Biochemist: The target is undecaprenyl-phosphate Ara4FN transferase from Bacteroidota, possibly just one domain: MMQISVIIPLLNERESLNELHRWIAEVMRKNAFSYEIIFIDDGSTDGSWNEIKRIAAEDNQVKGIRFLKNYGKSQALNIGFKKSKR

The starting nanobody, numbered sequentially, is: QVQLVESGGGLVQAGGSLRLSCAVSGRTSTVQAVGWFRQAPGKEREFVAGILWNTGYAYVADSAKGRFTISRDNAKNSVYLQMDSLKPEDTALYYCAAKVGNDKYITFEEDGLDYWGQGTQVTVSS

Predicted complex (target, then binder):
């Protein structure tokens, strides 16, 4: 059994992430592949990172990697506000 | 525990090249990712490049895109930063850092990585 790593670089794709995840997972499951999905957030500012985290929490096959493009403290503060809510 | 040791820094003229090495030791099977960061005098530490340990997927920051390449040697548990077309603004103390465990999320920023090397100085003269 071969494991497939699906690597998805993205920038500002919050609205498409859920559907994209569903399509990839469905294809992989229909074909009985052993798989993982790695979403690469290339510095999104539209909430894509939060959506990636939500998907990864629901699907153990999903991982998220984030690169910050020097948005610095403002982006970290916004993320921190959201994380401080349960 | 994981230890990181950088090497390969030095003095080089603008337009020149250097190759930095990050030797990873200890519980290396727990490493998920390695990143290179740099800190110039009076500035904050900034991300330069990162690589995912298992897949080899690499990312280079915009300031170094096209000039720097990050790579990994599985046999030597080492990560390399090839720096070409060096500019005086590349002068900095360069650090490697590692994320360990099995986390679902990795953020390449100072607070997102677990272990840090001591740094190696790169000085680019004009």
């Amino acid at each position: 059994m071969m494991q497939i790593s699906v690597i998805i670089p993205l920038l500002n794709e919050r609205e498409s992430l859920n559907e994209l995840h569903r399509w990839i997972a469905e294809v992989m499951r229909k074909n009985a592949f052993s798989y993982e999905i790695i979403f690469i957030d290339d510095g999104s500012t539209d909430g894509s990172w939060n959506e990636i985290k939500r998907i990864a929490a629901e699907d153990n096959q999903v991982k998220g990697i984030r690169f910050l493009k020097n948005y610095g403290k403002s982006q970290a503060l916004n993320i921190g506000f959201k994380k401080s809510k349960r | 525990q994981v230890q990181l040791v950088e090497s390969g820094g030095g003095l080089v003229q603008a337009g020149g090249s250097l190759r930095l090495s990050c030797a990873v030791s200890g519980r290396t099977s727990t490493v998920q990712a390695v990143g290179w960061f740099r800190q110039a005098p009076g500035k904050e530490r900034e991300f330069v490049a990162g690589i995912l340990w298992n897949t080899g997927y690499a990312y280079v920051a915009d300031s170094a895109k096209g000039r720097f390449t990050i790579s990994r040697d599985n046999a030597k548990n080492s990560v390399y930063l090839q720096m070409d077309s060096l500019k005086p603004e590349d002068t900095a103390l360069y650090y490697c850092a590692a994320k360990v465990g099995n986390d679902k999320y990795i953020t390449f920023e100072e607070d997102g990585l677990d272990y840090w090397g001591q740094g190696t100085q790169v000085t680019v003269s004009s």

Structural biologist: Every structure and binding effect here is computed, and none is measured.

Biochemist: What does Tyr105Ser in the binder's CDR3 do?

Structural biologist: It is predicted to improve binding and becomes the reference. Tyrosine lies against target Trp49, Lys53 and Ala56, hydrogen-bonding to the Lys53 backbone. Serine keeps only Trp49, while binder Thr55 gains target Ile7. Perhaps the ring fits awkwardly against this helix.

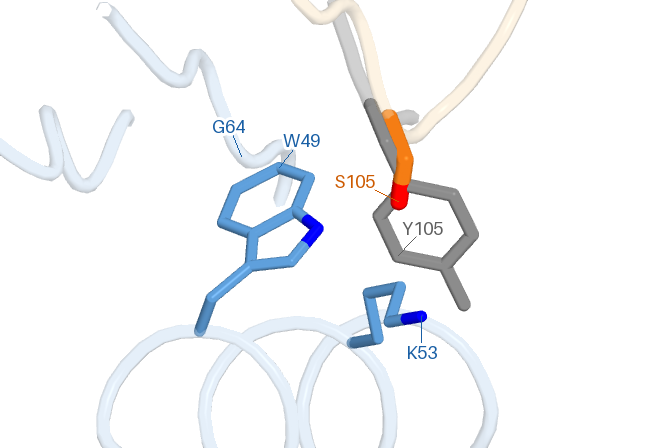
Tyr105Ser near target Trp49, Lys53 and Gly64, with the old side chain gray, the new orange and target residues blue. In every panel, a dashed line is a polar contact in that particular model; the text counts only contacts that most of the models share.

Biochemist: And Asp103Met, in the same loop?

Structural biologist: That comes out behind in the prediction. Either residue only grazes target Lys63, and binder Leu52 gains target Ile38. Losing a negative charge near the lysine might matter, but the contacts don't settle it.

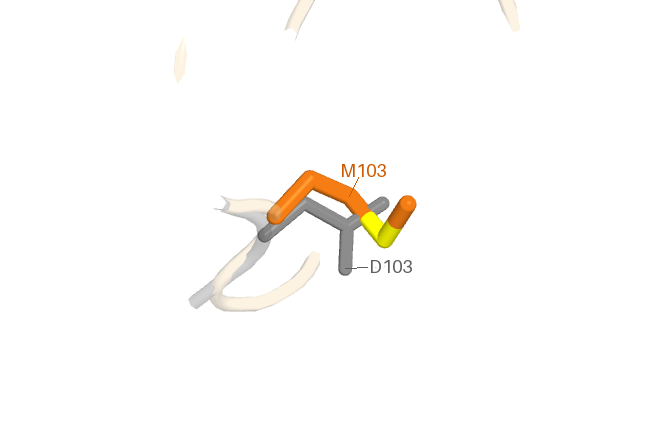
Asp103Met, with no target residue close enough to draw.

Biochemist: How about Tyr57Ser in CDR2?

Structural biologist: It is predicted to bind far worse. Tyrosine covers target Ile7, Pro9 and Ile40; with serine, the binder has no reliable placement. This greasy patch probably needs a broad side chain over it.

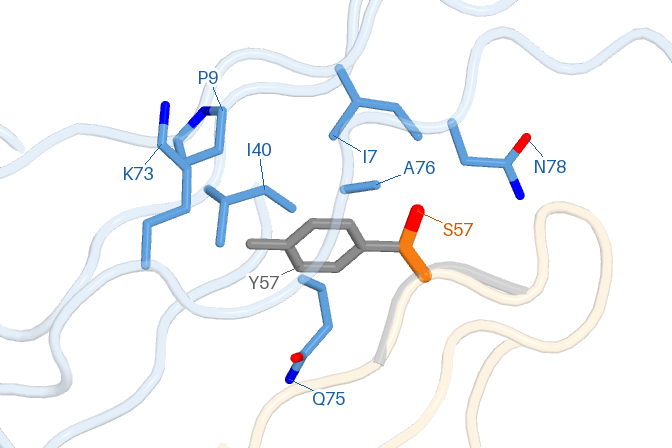
Tyr57Ser laid onto the earlier pose, near target Ile7, Pro9 and Ile40.

Biochemist: What happens with Ser105Leu?

Structural biologist: It is superior by the score and becomes the reference. Leucine adds target Lys53 and Gly64 to serine's Trp49 contact. The binder shifts, its Tyr57 gaining target Phe67 and its Thr107 and Glu109 losing target Leu68. An aliphatic group seems to fill this site better than serine, without tyrosine's bulk.

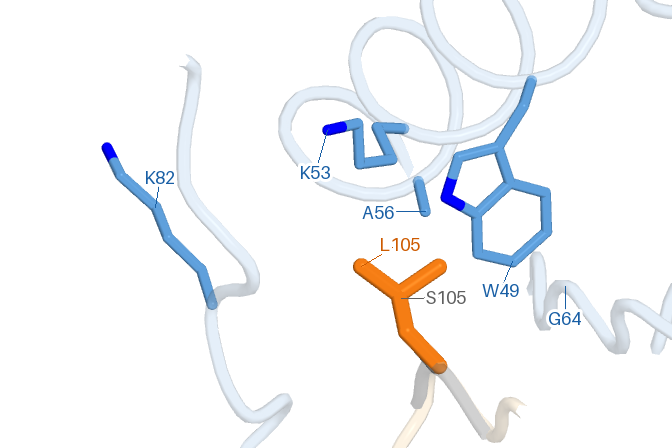
Ser105Leu near target Trp49, Lys53, Ala56 and Gly64.

Biochemist: What about Leu52Ile, Tyr57His and Tyr59Lys together in CDR2?

Structural biologist: They come out level in the prediction, so the reference stays. Isoleucine keeps target Ile65, while histidine holds target Pro9 and Ile40 but loses Ile7 and Phe67. Lysine gives up the hydrogen bond to target Asp42, yet stays against it and Phe67 and adds Tyr71. The shifted binder also regains target Leu68, so gains may offset losses.

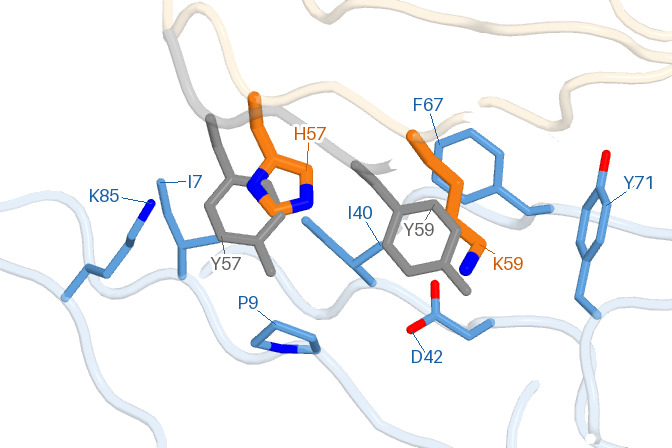
Tyr57His and Tyr59Lys near target Pro9, Ile40, Asp42, Phe67 and Tyr71.

Biochemist: And Leu52Ala alone?

Structural biologist: Predicted binding is about the same, and the edit is dropped. Leucine rests on target Ile65, which alanine hardly reaches, suggesting that this contact contributes little.

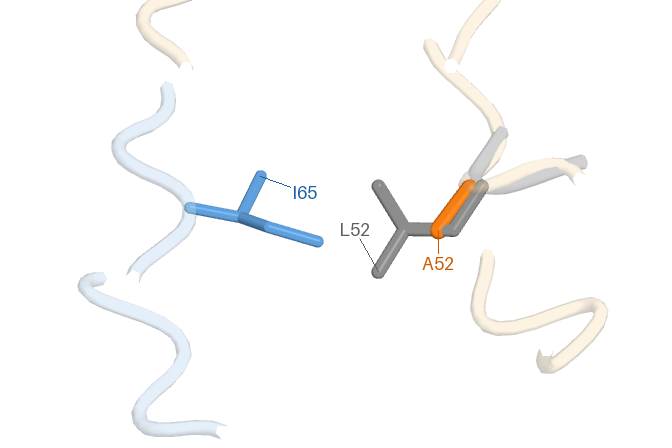
Leu52Ala near target Ile65.

Biochemist: What does Glu109Thr in CDR3 do?

Structural biologist: It ties with the reference by the score and isn't kept. Threonine settles against target Leu68, which glutamate only brushes, but the pose moves and binder Tyr57 loses target Phe67. The two changes may cancel.

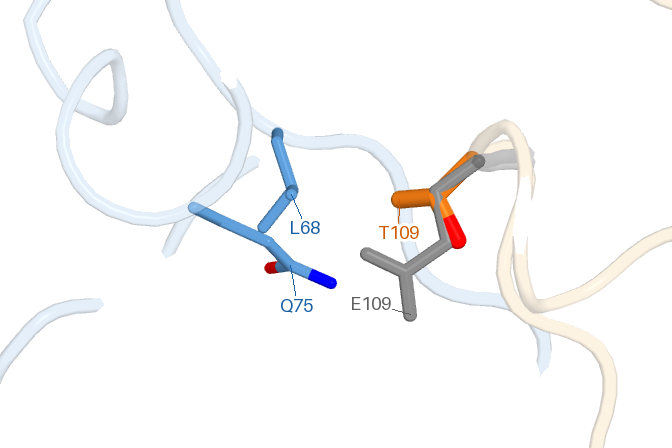
Glu109Thr near target Leu68 and Gln75.

Biochemist: How does a design with Thr55Leu, Tyr59Trp and Lys104Tyr fare?

Structural biologist: It falls far behind in the prediction. Binder residue 55 leaves target Ile7. Tryptophan keeps target Phe67 but trades the Asp42 hydrogen bond for contact with Ile40 and Ile65. Tyr104 loses lysine's hydrogen bonds to target Asn60 and the Ala56 backbone. In the shifted pose, binder Tyr57 also loses target Ile40 and Phe67. Lost polar contacts may contribute, but no edit is isolated.

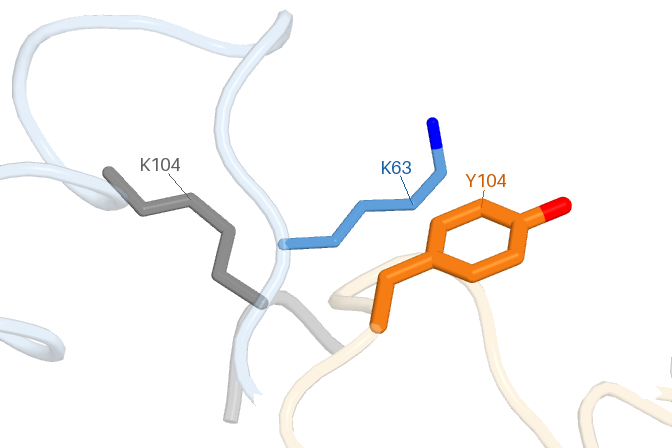
Lys104Tyr near target Lys63.

Biochemist: And Leu105Ile with Ile106Trp?

Structural biologist: The pair is predicted to bind better and becomes the reference. Ile105 keeps leucine's contacts and adds target Ala56. Trp106, like isoleucine, lies on target Ile65 and makes backbone hydrogen bonds with Gly64 and Arg66, as paired strands do. The binder shifts, regaining target Leu68, though its Lys104 loses the hydrogen bond to target Asn60. Snugger hydrophobic packing is plausible, from either edit or both.

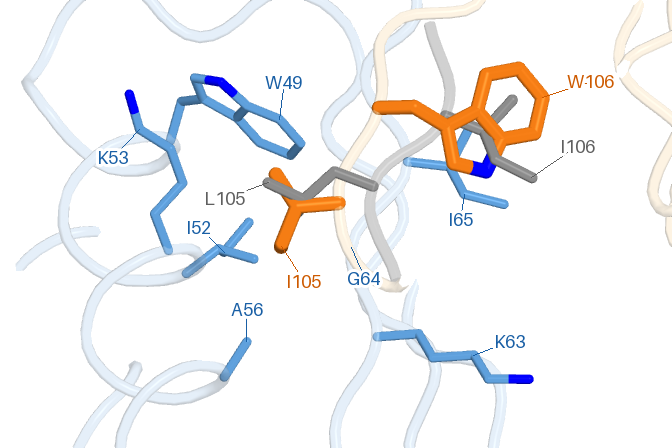
Leu105Ile and Ile106Trp near target Trp49, Lys53, Ala56, Gly64 and Ile65.

Biochemist: What about Tyr59Trp and Lys104Tyr with Ile105Val?

Structural biologist: That design is far inferior by the score. Trp59 loses target Asp42, Tyr104 loses target Ala56 and Lys63, and the shorter valine misses target Ala56 and Gly64. Both designs sharing these aromatic edits fare badly, which casts suspicion on the pair without singling out either.

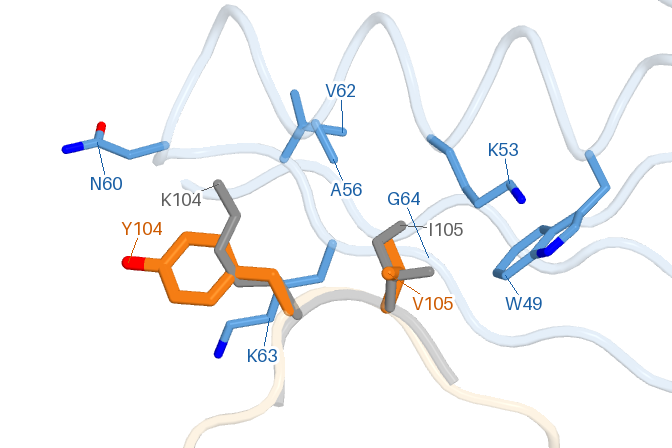
Lys104Tyr and Ile105Val near target Trp49, Lys53, Ala56, Asn60 and Lys63.

Biochemist: Does Ser29Asp in CDR1 matter?

Structural biologist: Predicted binding is essentially unchanged, so serine stays. Neither residue has a lasting contact with the target, so the added charge presumably faces solvent.

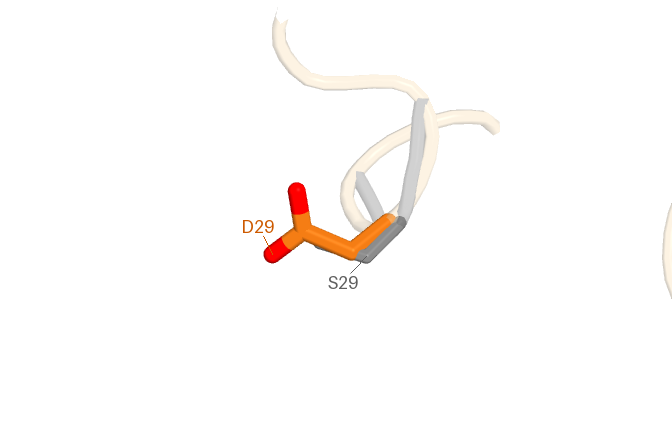
Ser29Asp, with no target residue close enough to draw.

Biochemist: How do Lys104His, Trp106Leu and Thr107Glu do together?

Structural biologist: They are predicted to impair binding. Histidine hydrogen-bonds to the backbone of target Val62 instead of Ala56, and leucine preserves the strand pairing and target Ile65 contact. Glutamate swaps target Leu68 for Trp49 and forms a salt bridge with Arg66. The pose shifts, and binder Asp62 bridges to target Lys69, but binder Ile105 loses target Ala56. The new charge pairs apparently don't repay the altered packing.

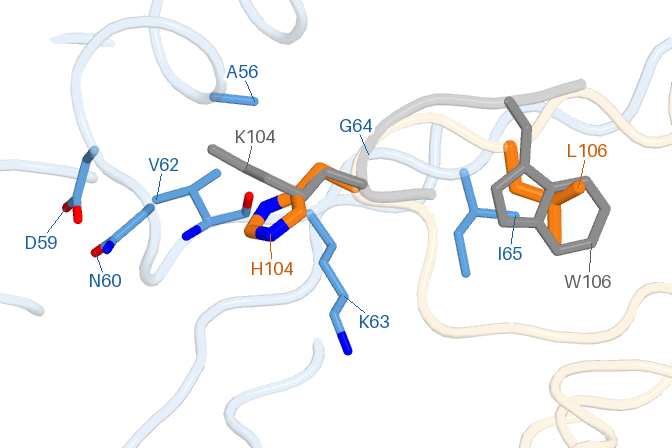
Lys104His and Trp106Leu near target Ala56, Val62, Gly64 and Ile65.

Biochemist: And Tyr57Ile with Ile105Arg?

Structural biologist: This design is predicted to bind much worse. No dependable pose emerges to replace one where tyrosine covers target Ile7, Pro9 and Ile40 and isoleucine nestles by target Trp49. Removing the ring echoes Tyr57Ser, and arginine would bring positive charge near target Lys53, so either could be responsible.

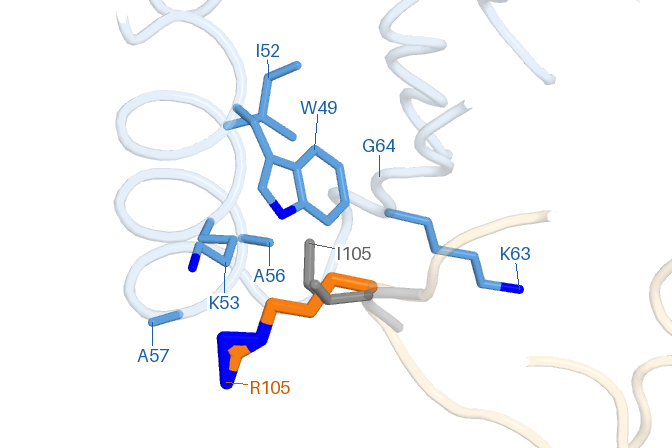
Ile105Arg near target Trp49, Lys53, Ala56 and Gly64.

Biochemist: What of Thr30Ser, Ala58Pro and Leu113Met, one in each CDR?

Structural biologist: They come out ahead in the prediction, giving a new reference. None of these positions steadily contacts the target, before or after. Binder Phe108 gains a backbone hydrogen bond to target Tyr71, while binder Glu109 loses target Leu68. Loop shape may be involved, but the contacts offer no direct explanation.

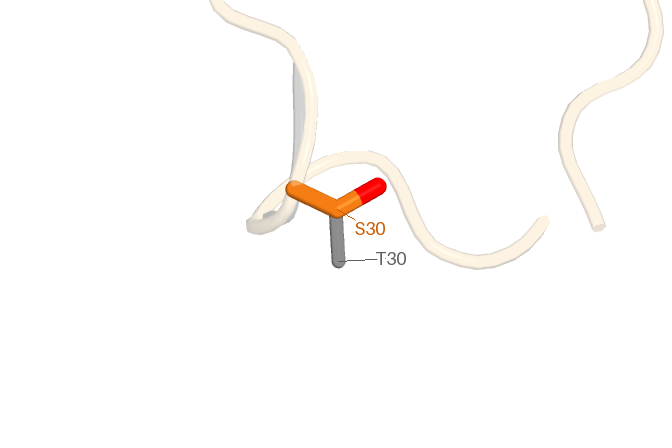
Thr30Ser, with no target residue close enough to draw.

Biochemist: What does Lys104Thr do alone?

Structural biologist: It is comparable by the score, and lysine stays. Threonine loses the hydrogen bond and packing with target Ala56, but keeps target Lys63 and the backbone pairing with Gly64. Lysine's long, charged side chain therefore looks dispensable.

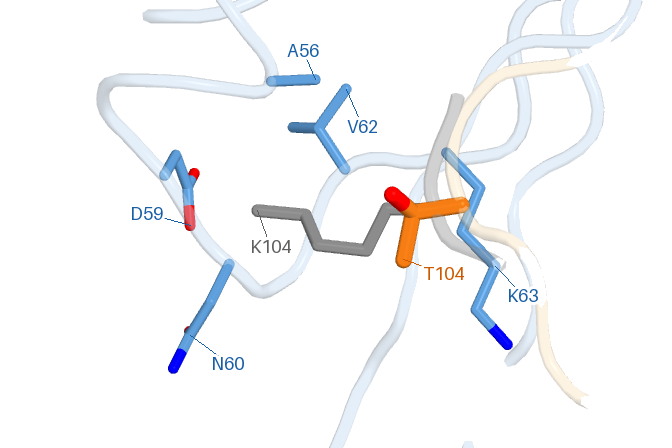
Lys104Thr near target Ala56, Asn60 and Lys63.

Biochemist: And Leu52Met, Thr107Ile and Phe108Tyr?

Structural biologist: They are predicted to impair binding greatly. Methionine packs more closely, against target Ile38 and Ile65. Isoleucine adds target Trp49 but cannot make threonine's hydrogen bond to Arg66. Tyr108 keeps target Phe67 and adds Ile65, but loses the backbone bond to Tyr71. As the pose moves, binder Phe47 loses target Tyr71 and binder Tyr57 loses target Pro9. The extra bulk may unseat the binder, though the edits can't be separated.

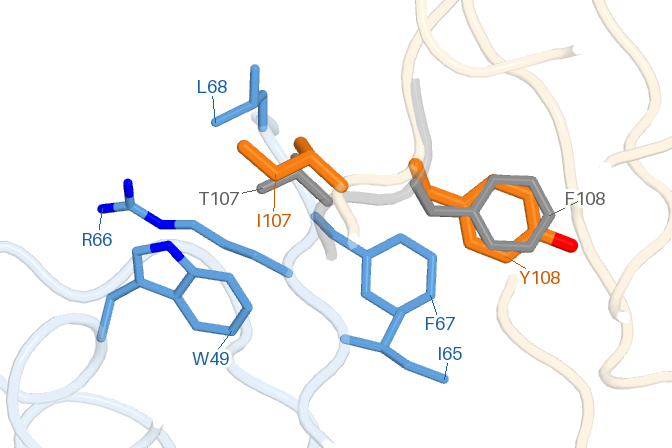
Phe108Tyr and Thr107Ile near target Trp49, Ile65, Arg66, Phe67 and Leu68.

Biochemist: Which design is best overall?

Structural biologist: The one carrying Thr30Ser, Ala58Pro, Tyr105Ile, Ile106Trp and Leu113Met. It is predicted to bind far better than the start, with a confidently modelled interface: QVQLVESGGGLVQAGGSLRLSCAVSGRTSSVQAVGWFRQAPGKEREFVAGILWNTGYPYVADSAKGRFTISRDNAKNSVYLQMDSLKPEDTALYYCAAKVGNDKIWTFEEDGMDYWGQGTQVTVSS

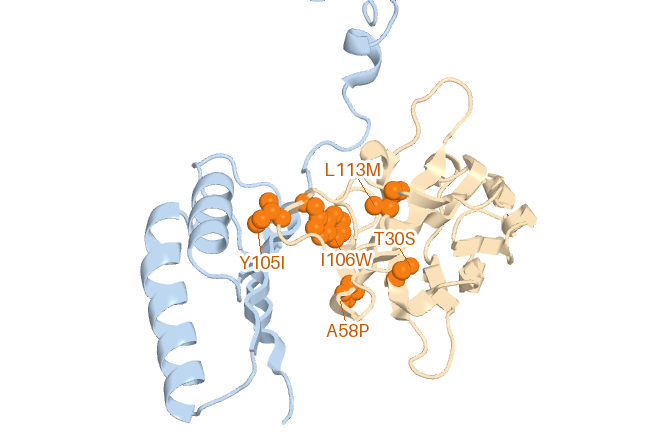
The final complex, with the target pale blue, the binder pale orange and side chains that differ from the start as orange spheres.

Biochemist: So what does this target want from a binder?

Structural biologist: The predictions favor a CDR3 that pairs with the target's strand, using the backbone of binder residues 104, 106 and 108 to bond with target Gly64 and Arg66. They favor a medium aliphatic side chain at binder 105, against target Trp49 and Lys53, and a hydrophobic one at 106, over target Ile65. The best design also has Thr107 hydrogen-bonding to target Arg66, with Phe108 and framework Phe47 on target Phe67.

In CDR2, they favor a ring at binder 57 over target Ile7, Pro9 and Ile40, and a partner for target Asp42 at 59, tyrosine or possibly lysine. Binder positions 29, 52 and 109 tolerate the single edits tried, and 104 accepts threonine.

They argue against losing the ring at binder 57, replacing Asp103 with methionine, combining Trp59 with Tyr104, or enlarging 52, 107 and 108 together. Added contacts and salt bridges don't guarantee better predicted binding.